Substitutions in a nanobody against a MarR family regulator

The target is a MarR family transcriptional regulator from Actinomycetes: MSEGEPAYDGDGGGAGGGDGTGVVDRILTDWRRERPDLDVSALAIVGRLSFVAENIVGPAGVRAVERHGIGRGDFDVLATLRRVGTPYTLSPSVLSAELMMSRAGMTKRLDRLEQGGLVERSLDAEDRRSFRVALTDRGRQVVDAALTDLTADLSALVSELTADERDGLDRALGALLRAATRPNHPGGG

The starting nanobody, numbered sequentially rather than by an antibody scheme: DVQLVESGGGSVQAGGSLRLSCAASGRTPLISAMAWFRQAPGKEREFVVAINLKTGKTSYADSVKGRFTISVDNAKDTVYLQMNSLKPEDTAVYYCAARIEIEVIGLHTTYWGLGTQVTVSS

All structures and binding outcomes here are computed, not measured.

1. The first step is R27D/A35Y/V104M. The binder's Arg27 and Ala35, both in CDR1, rest against target Thr181 and Met100 respectively, while Val104 in CDR3 grazes target Val57, Gly58 and Gly61. Next to the starting design, the variant is predicted to bind far worse. It has no reliable pose, so the cause is unclear, though a tyrosine may not fit where alanine meets Met100.

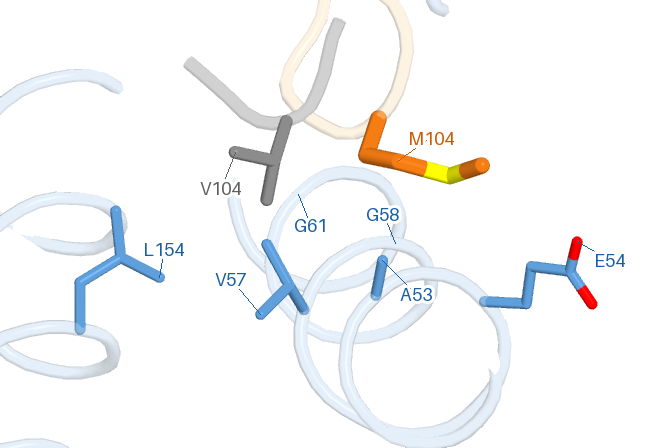
V104M near target Val57, Gly58 and Gly61, with the old side chain gray, the new one orange and target residues blue. These views use one predicted model apiece and draw its polar contacts as dashes; the text counts only contacts that most of the models share.

2. G106S adds a side chain in CDR3, where glycine only brushes target Arg72 and Phe75. The result is a tighter predicted binder and becomes the incumbent. Ser106 sits against Phe75, probably covering surface that glycine leaves open.

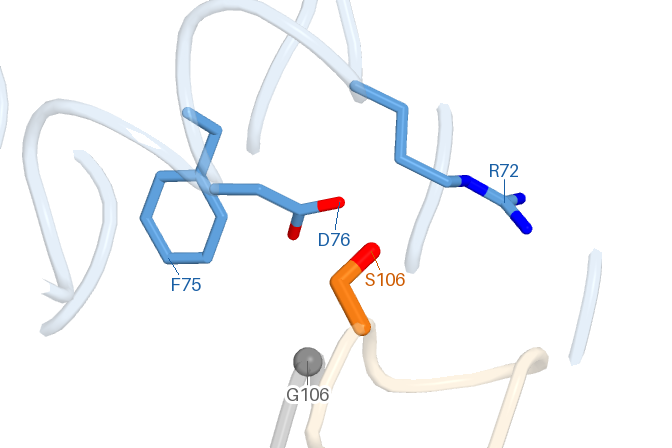
G106S with target Arg72, Phe75 and Asp76.

3. R99M/I105L/T110V lies entirely in CDR3. Binder Arg99 hydrogen-bonds to the backbone of target Leu99 and touches Met100, Ile105 meets target Leu150, and Thr110 skims target Glu98 and Met100. My read of the prediction is a probable gain in affinity, and all three carry forward. Met99 lies against target Leu99 and Met100, Val110 settles against Glu98, and Leu105 just reaches Leu154. Methionine plausibly suits that greasy patch, but its share cannot be separated from the others.

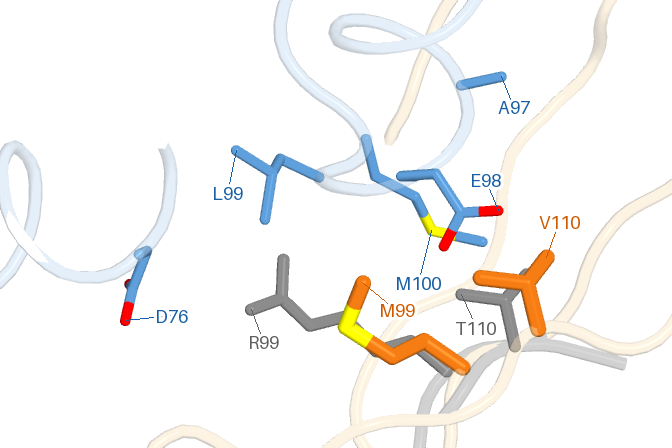
R99M and T110V with target Glu98, Leu99 and Met100.

4. Next comes L30Q/I102P/S106Y. Leu30 in CDR1 leans on target Thr181, Ile102 in CDR3 has no lasting contact, and Ser106 now both touches target Phe75 and hydrogen-bonds to Asp76. The predicted effect on binding is strongly negative. Gln30 leaves Thr181, Pro102 makes no stable contact, and Tyr106 keeps Phe75 without the hydrogen bond. Either lost contact could matter, as could a loop stiffened by proline.

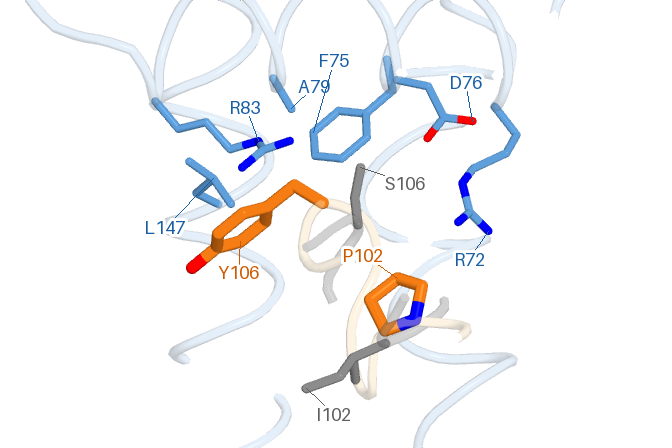
S106Y and I102P with target Arg72, Phe75 and Asp76.

5. S106N exchanges the hydroxyl beside target Phe75 and Asp76 for an amide. Interaction with the target is predicted to be essentially unaffected, so serine stays. Asn106 keeps Phe75 and hydrogen-bonds to target Arg72 instead, apparently an even trade.

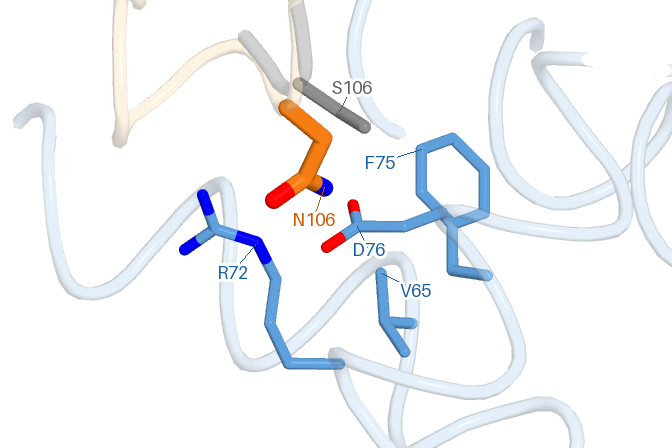
S106N with target Arg72, Phe75 and Asp76.

6. In A50F/A97F/I102E, the binder's Ala50 (CDR2) and Ala97 (CDR3) start at the fringe of target Met100, and Ile102 has no consistent partner. Against the incumbent, this variant is expected to bind far worse. It cannot be placed with confidence. I suspect the two rings crowd Met100 or the nanobody itself, though the new charge may contribute.

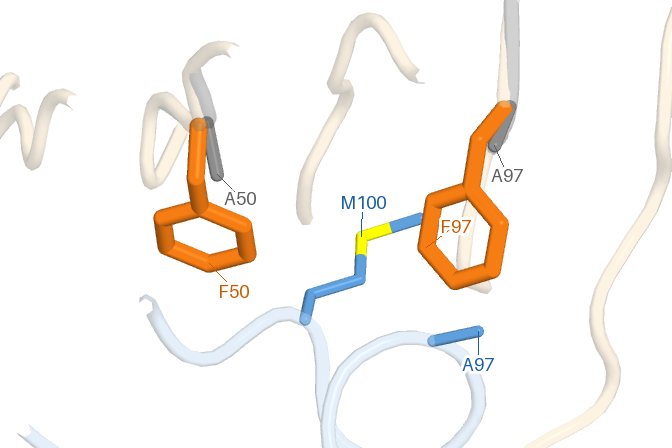
A50F and A97F laid onto the earlier design's pose, with target Ala97 and Met100.

7. A98L/L105Y/S106T alters CDR3, where Ala98 grazes target Met100, Leu105 grazes Leu154, and Ser106 engages Phe75 and Asp76. The resulting binder is computed to be looser than the incumbent. Leu98 still only skims Met100, Tyr105 brushes Phe75 instead of Leu154, and Thr106 keeps Phe75 without the hydrogen bond. Binder Leu30 also loses target Thr181, so the added bulk may shift the whole nanobody.

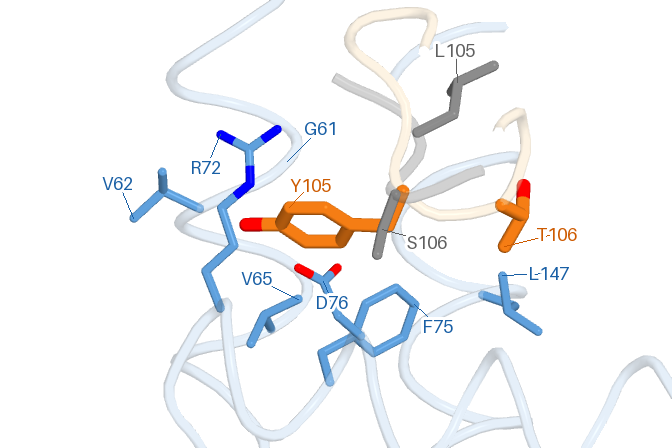
S106T and L105Y with target Arg72, Phe75 and Asp76, the old binder laid onto the new pose.

8. S106D puts a carboxylate where serine touches target Phe75 and bonds to Asp76. I read the prediction as probably no real difference in affinity, and the incumbent stands. Asp106 keeps Phe75 and forms a salt bridge with target Arg72, but it also approaches the negative Asp76. Attraction and repulsion may cancel.

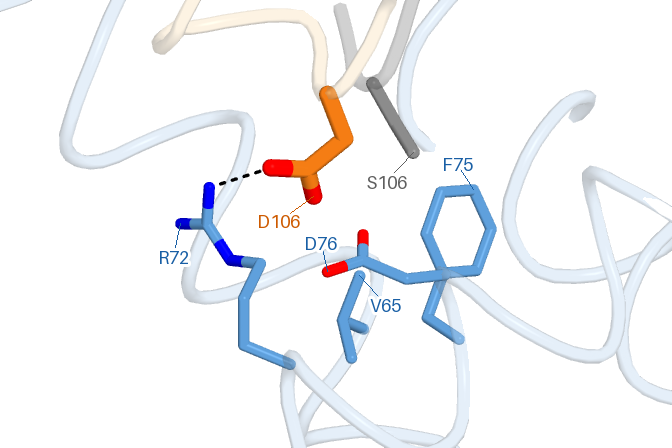
S106D with target Arg72, Phe75 and Asp76.

9. A50Q lengthens the CDR2 residue at the edge of target Met100. The modelled effect on binding is neutral, and alanine is retained. Gln50 touches Met100 just as lightly, and binder Pro29 picks up target Thr181 to no evident benefit. There seems to be room at 50 for a flexible side chain.

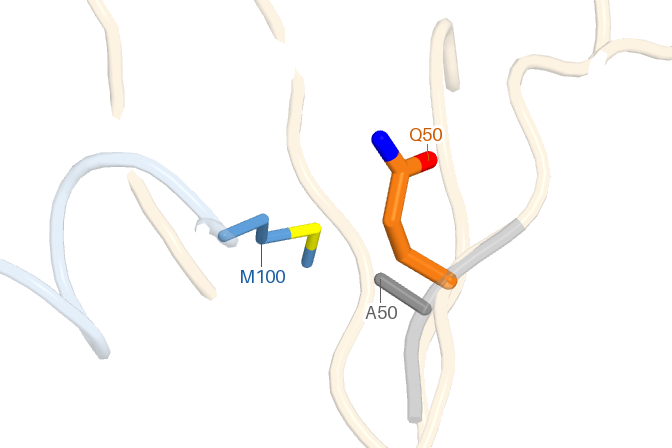
A50Q with target Met100.

10. V104Y replaces a CDR3 valine that by now rests on the target helix at Val57 and Gly58. Binding is predicted to be about unchanged, so valine remains. Tyr104 meets the same residues, suggesting that the ring finds little extra surface to bury.

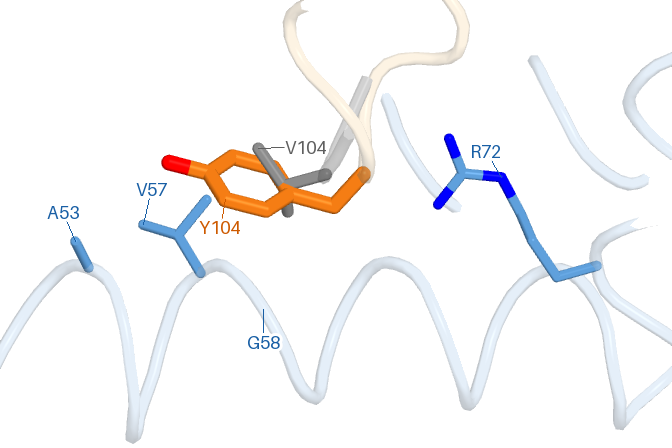
V104Y with target Val57 and Gly58.

11. H108F replaces a CDR3 histidine that hydrogen-bonds to target Arg83 and to Glu98, including its backbone. The variant is expected to bind about as well as the incumbent and is not kept. Phe108 lies against target Asp76 and Leu99, while binder Ser106 gains a hydrogen bond to target Arg72. These contacts may offset the bonds given up.

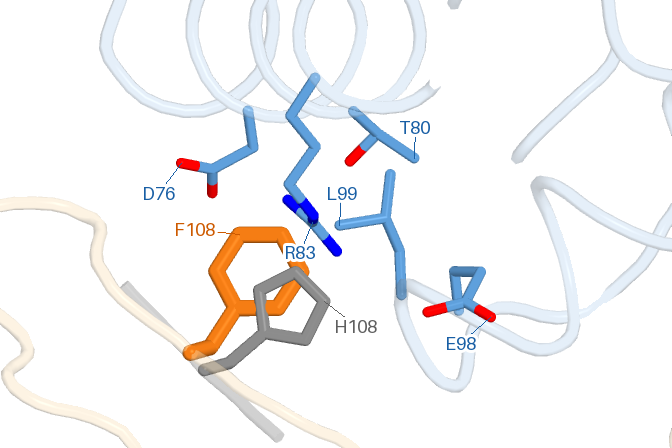
H108F with target Asp76, Arg83, Glu98 and Leu99.

12. R27L changes the CDR1 arginine lying against target Thr181. It gives a tighter predicted binder and becomes the incumbent. Leu27 keeps the same partner, and binder Glu44 gains contact with target Ser93, as it also does in several neutral steps. The contacts explain little, but leucine may cover the threonine's methyl group without bringing a charge along.

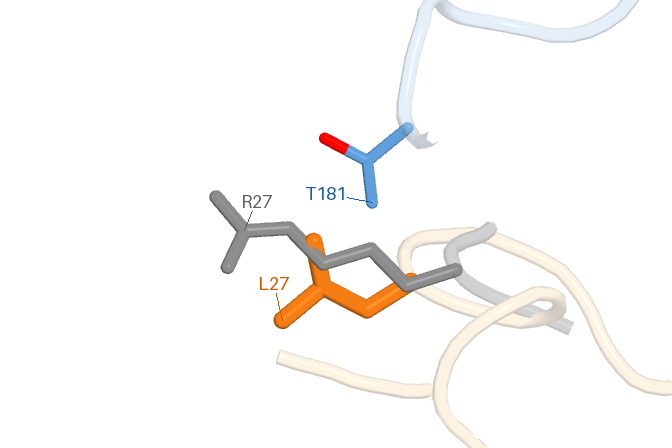
R27L with target Thr181.

13. L27H puts an imidazole in place of that leucine at target Thr181. My read of the model is a probable loss in affinity. His27 hardly reaches Thr181, and in CDR3, Val104 loses target Val57 and Ser106 its bond to Asp76. A rigid polar ring probably fits here less well than an aliphatic chain.

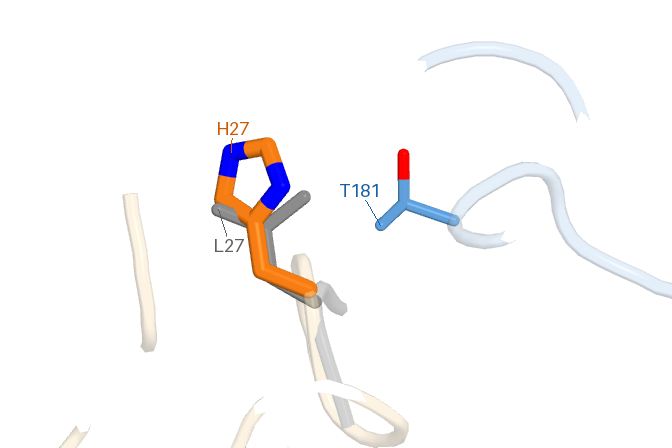
L27H with target Thr181.

14. M99R/E103P/V110I returns to CDR3. Binder Met99 contacts target Leu99 and Met100, the Glu103 backbone hydrogen-bonds to target Arg72, and Val110 touches Glu98. The computed effect on binding is negative. Arg99 keeps Met100 and bonds to the Glu98 backbone but gives up target Leu99, Pro103 loses Arg72, and Ile110 reaches both Glu98 and Met100. A new salt bridge from binder Glu44 to target Arg103 evidently does not compensate. The loss fits a preference for methionine at 99, but proline could equally be distorting the loop.

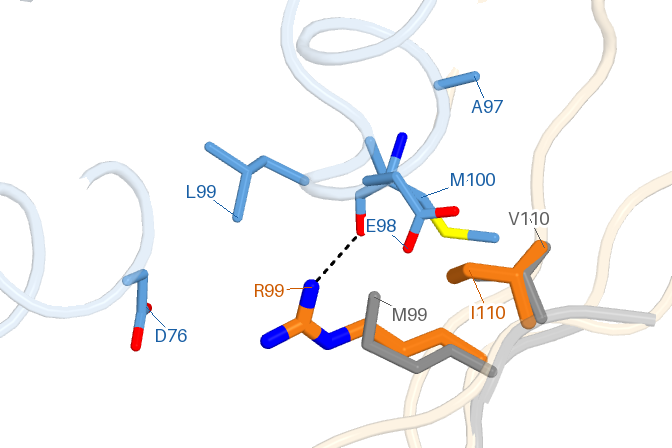
M99R and V110I with target Glu98, Leu99 and Met100.

15. S106L makes the residue at target Phe75 and Asp76 purely hydrophobic. Interaction is predicted to be largely unaffected, and serine stays. Leu106 spreads across target Gly61, Arg72 and Phe75, while binder Glu101 moves from near target Asp76 into a salt bridge with Arg72. Serine, asparagine, aspartate and leucine all touch Phe75 and fare alike, so that contact probably matters more than any particular hydrogen bond.

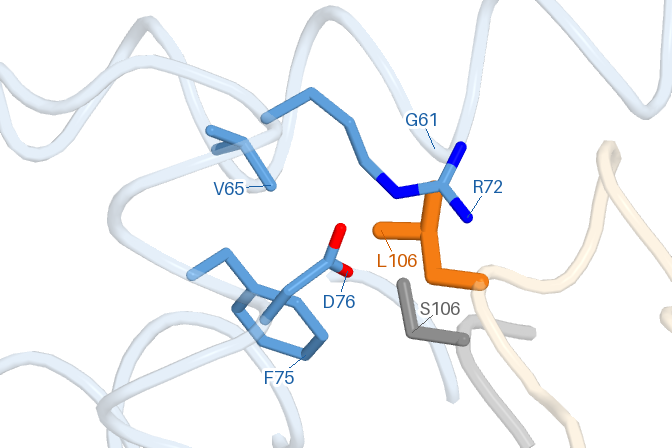
S106L with target Gly61, Arg72 and Phe75.

16. L30Q, on its own, replaces the CDR1 leucine resting on target Thr181. Next to the incumbent, the variant is predicted to bind far worse. Gln30 holds no steady contact, and binder Ser106 loses its bond to target Asp76. Leu30 therefore looks like a hydrophobic anchor, and its removal could by itself account for step 4.

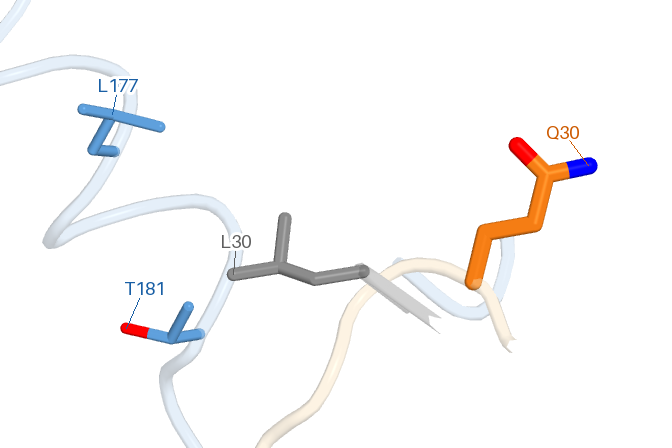
L30Q with target Leu177 and Thr181.

The best design comes from step 12 and carries R27L/R99M/I105L/G106S/T110V. Its interface is modelled with confidence, and it is predicted to bind far better than the start: DVQLVESGGGSVQAGGSLRLSCAASGLTPLISAMAWFRQAPGKEREFVVAINLKTGKTSYADSVKGRFTISVDNAKDTVYLQMNSLKPEDTAVYYCAAMIEIEVLSLHTVYWGLGTQVTVSS

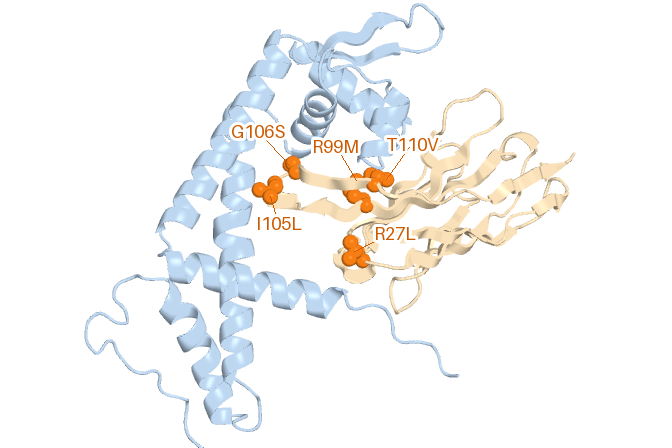
The final complex, with the target pale blue, the binder pale orange and the side chains that differ from the start as orange spheres.

The predictions favor aliphatic side chains in CDR1 against target Thr181, with leucine at binder position 27 and especially at 30. They also favor a mostly nonpolar cover for the target stretch from Ser96 to Ser102, supplied by the binder's Ala35, Phe37, Phe47, Met99, Val110 and Trp112, although none of these is tested alone. Position 106 needs a side chain against target Phe75, and serine is enough. The binder's Glu44 and His108 and the backbone of Glu103 hydrogen-bond to target Ser93, Glu98 and Arg72 respectively, though phenylalanine serves as well at 108. Tyrosine at 104 and glutamine at 50 are tolerated without predicted gain.

The clearest things to avoid are glutamine at 30 and histidine at 27. Aromatic bulk in place of the binder's alanines around target Met100 and prolines in CDR3 are also suspect, but the predictions count against them only in combination with other substitutions.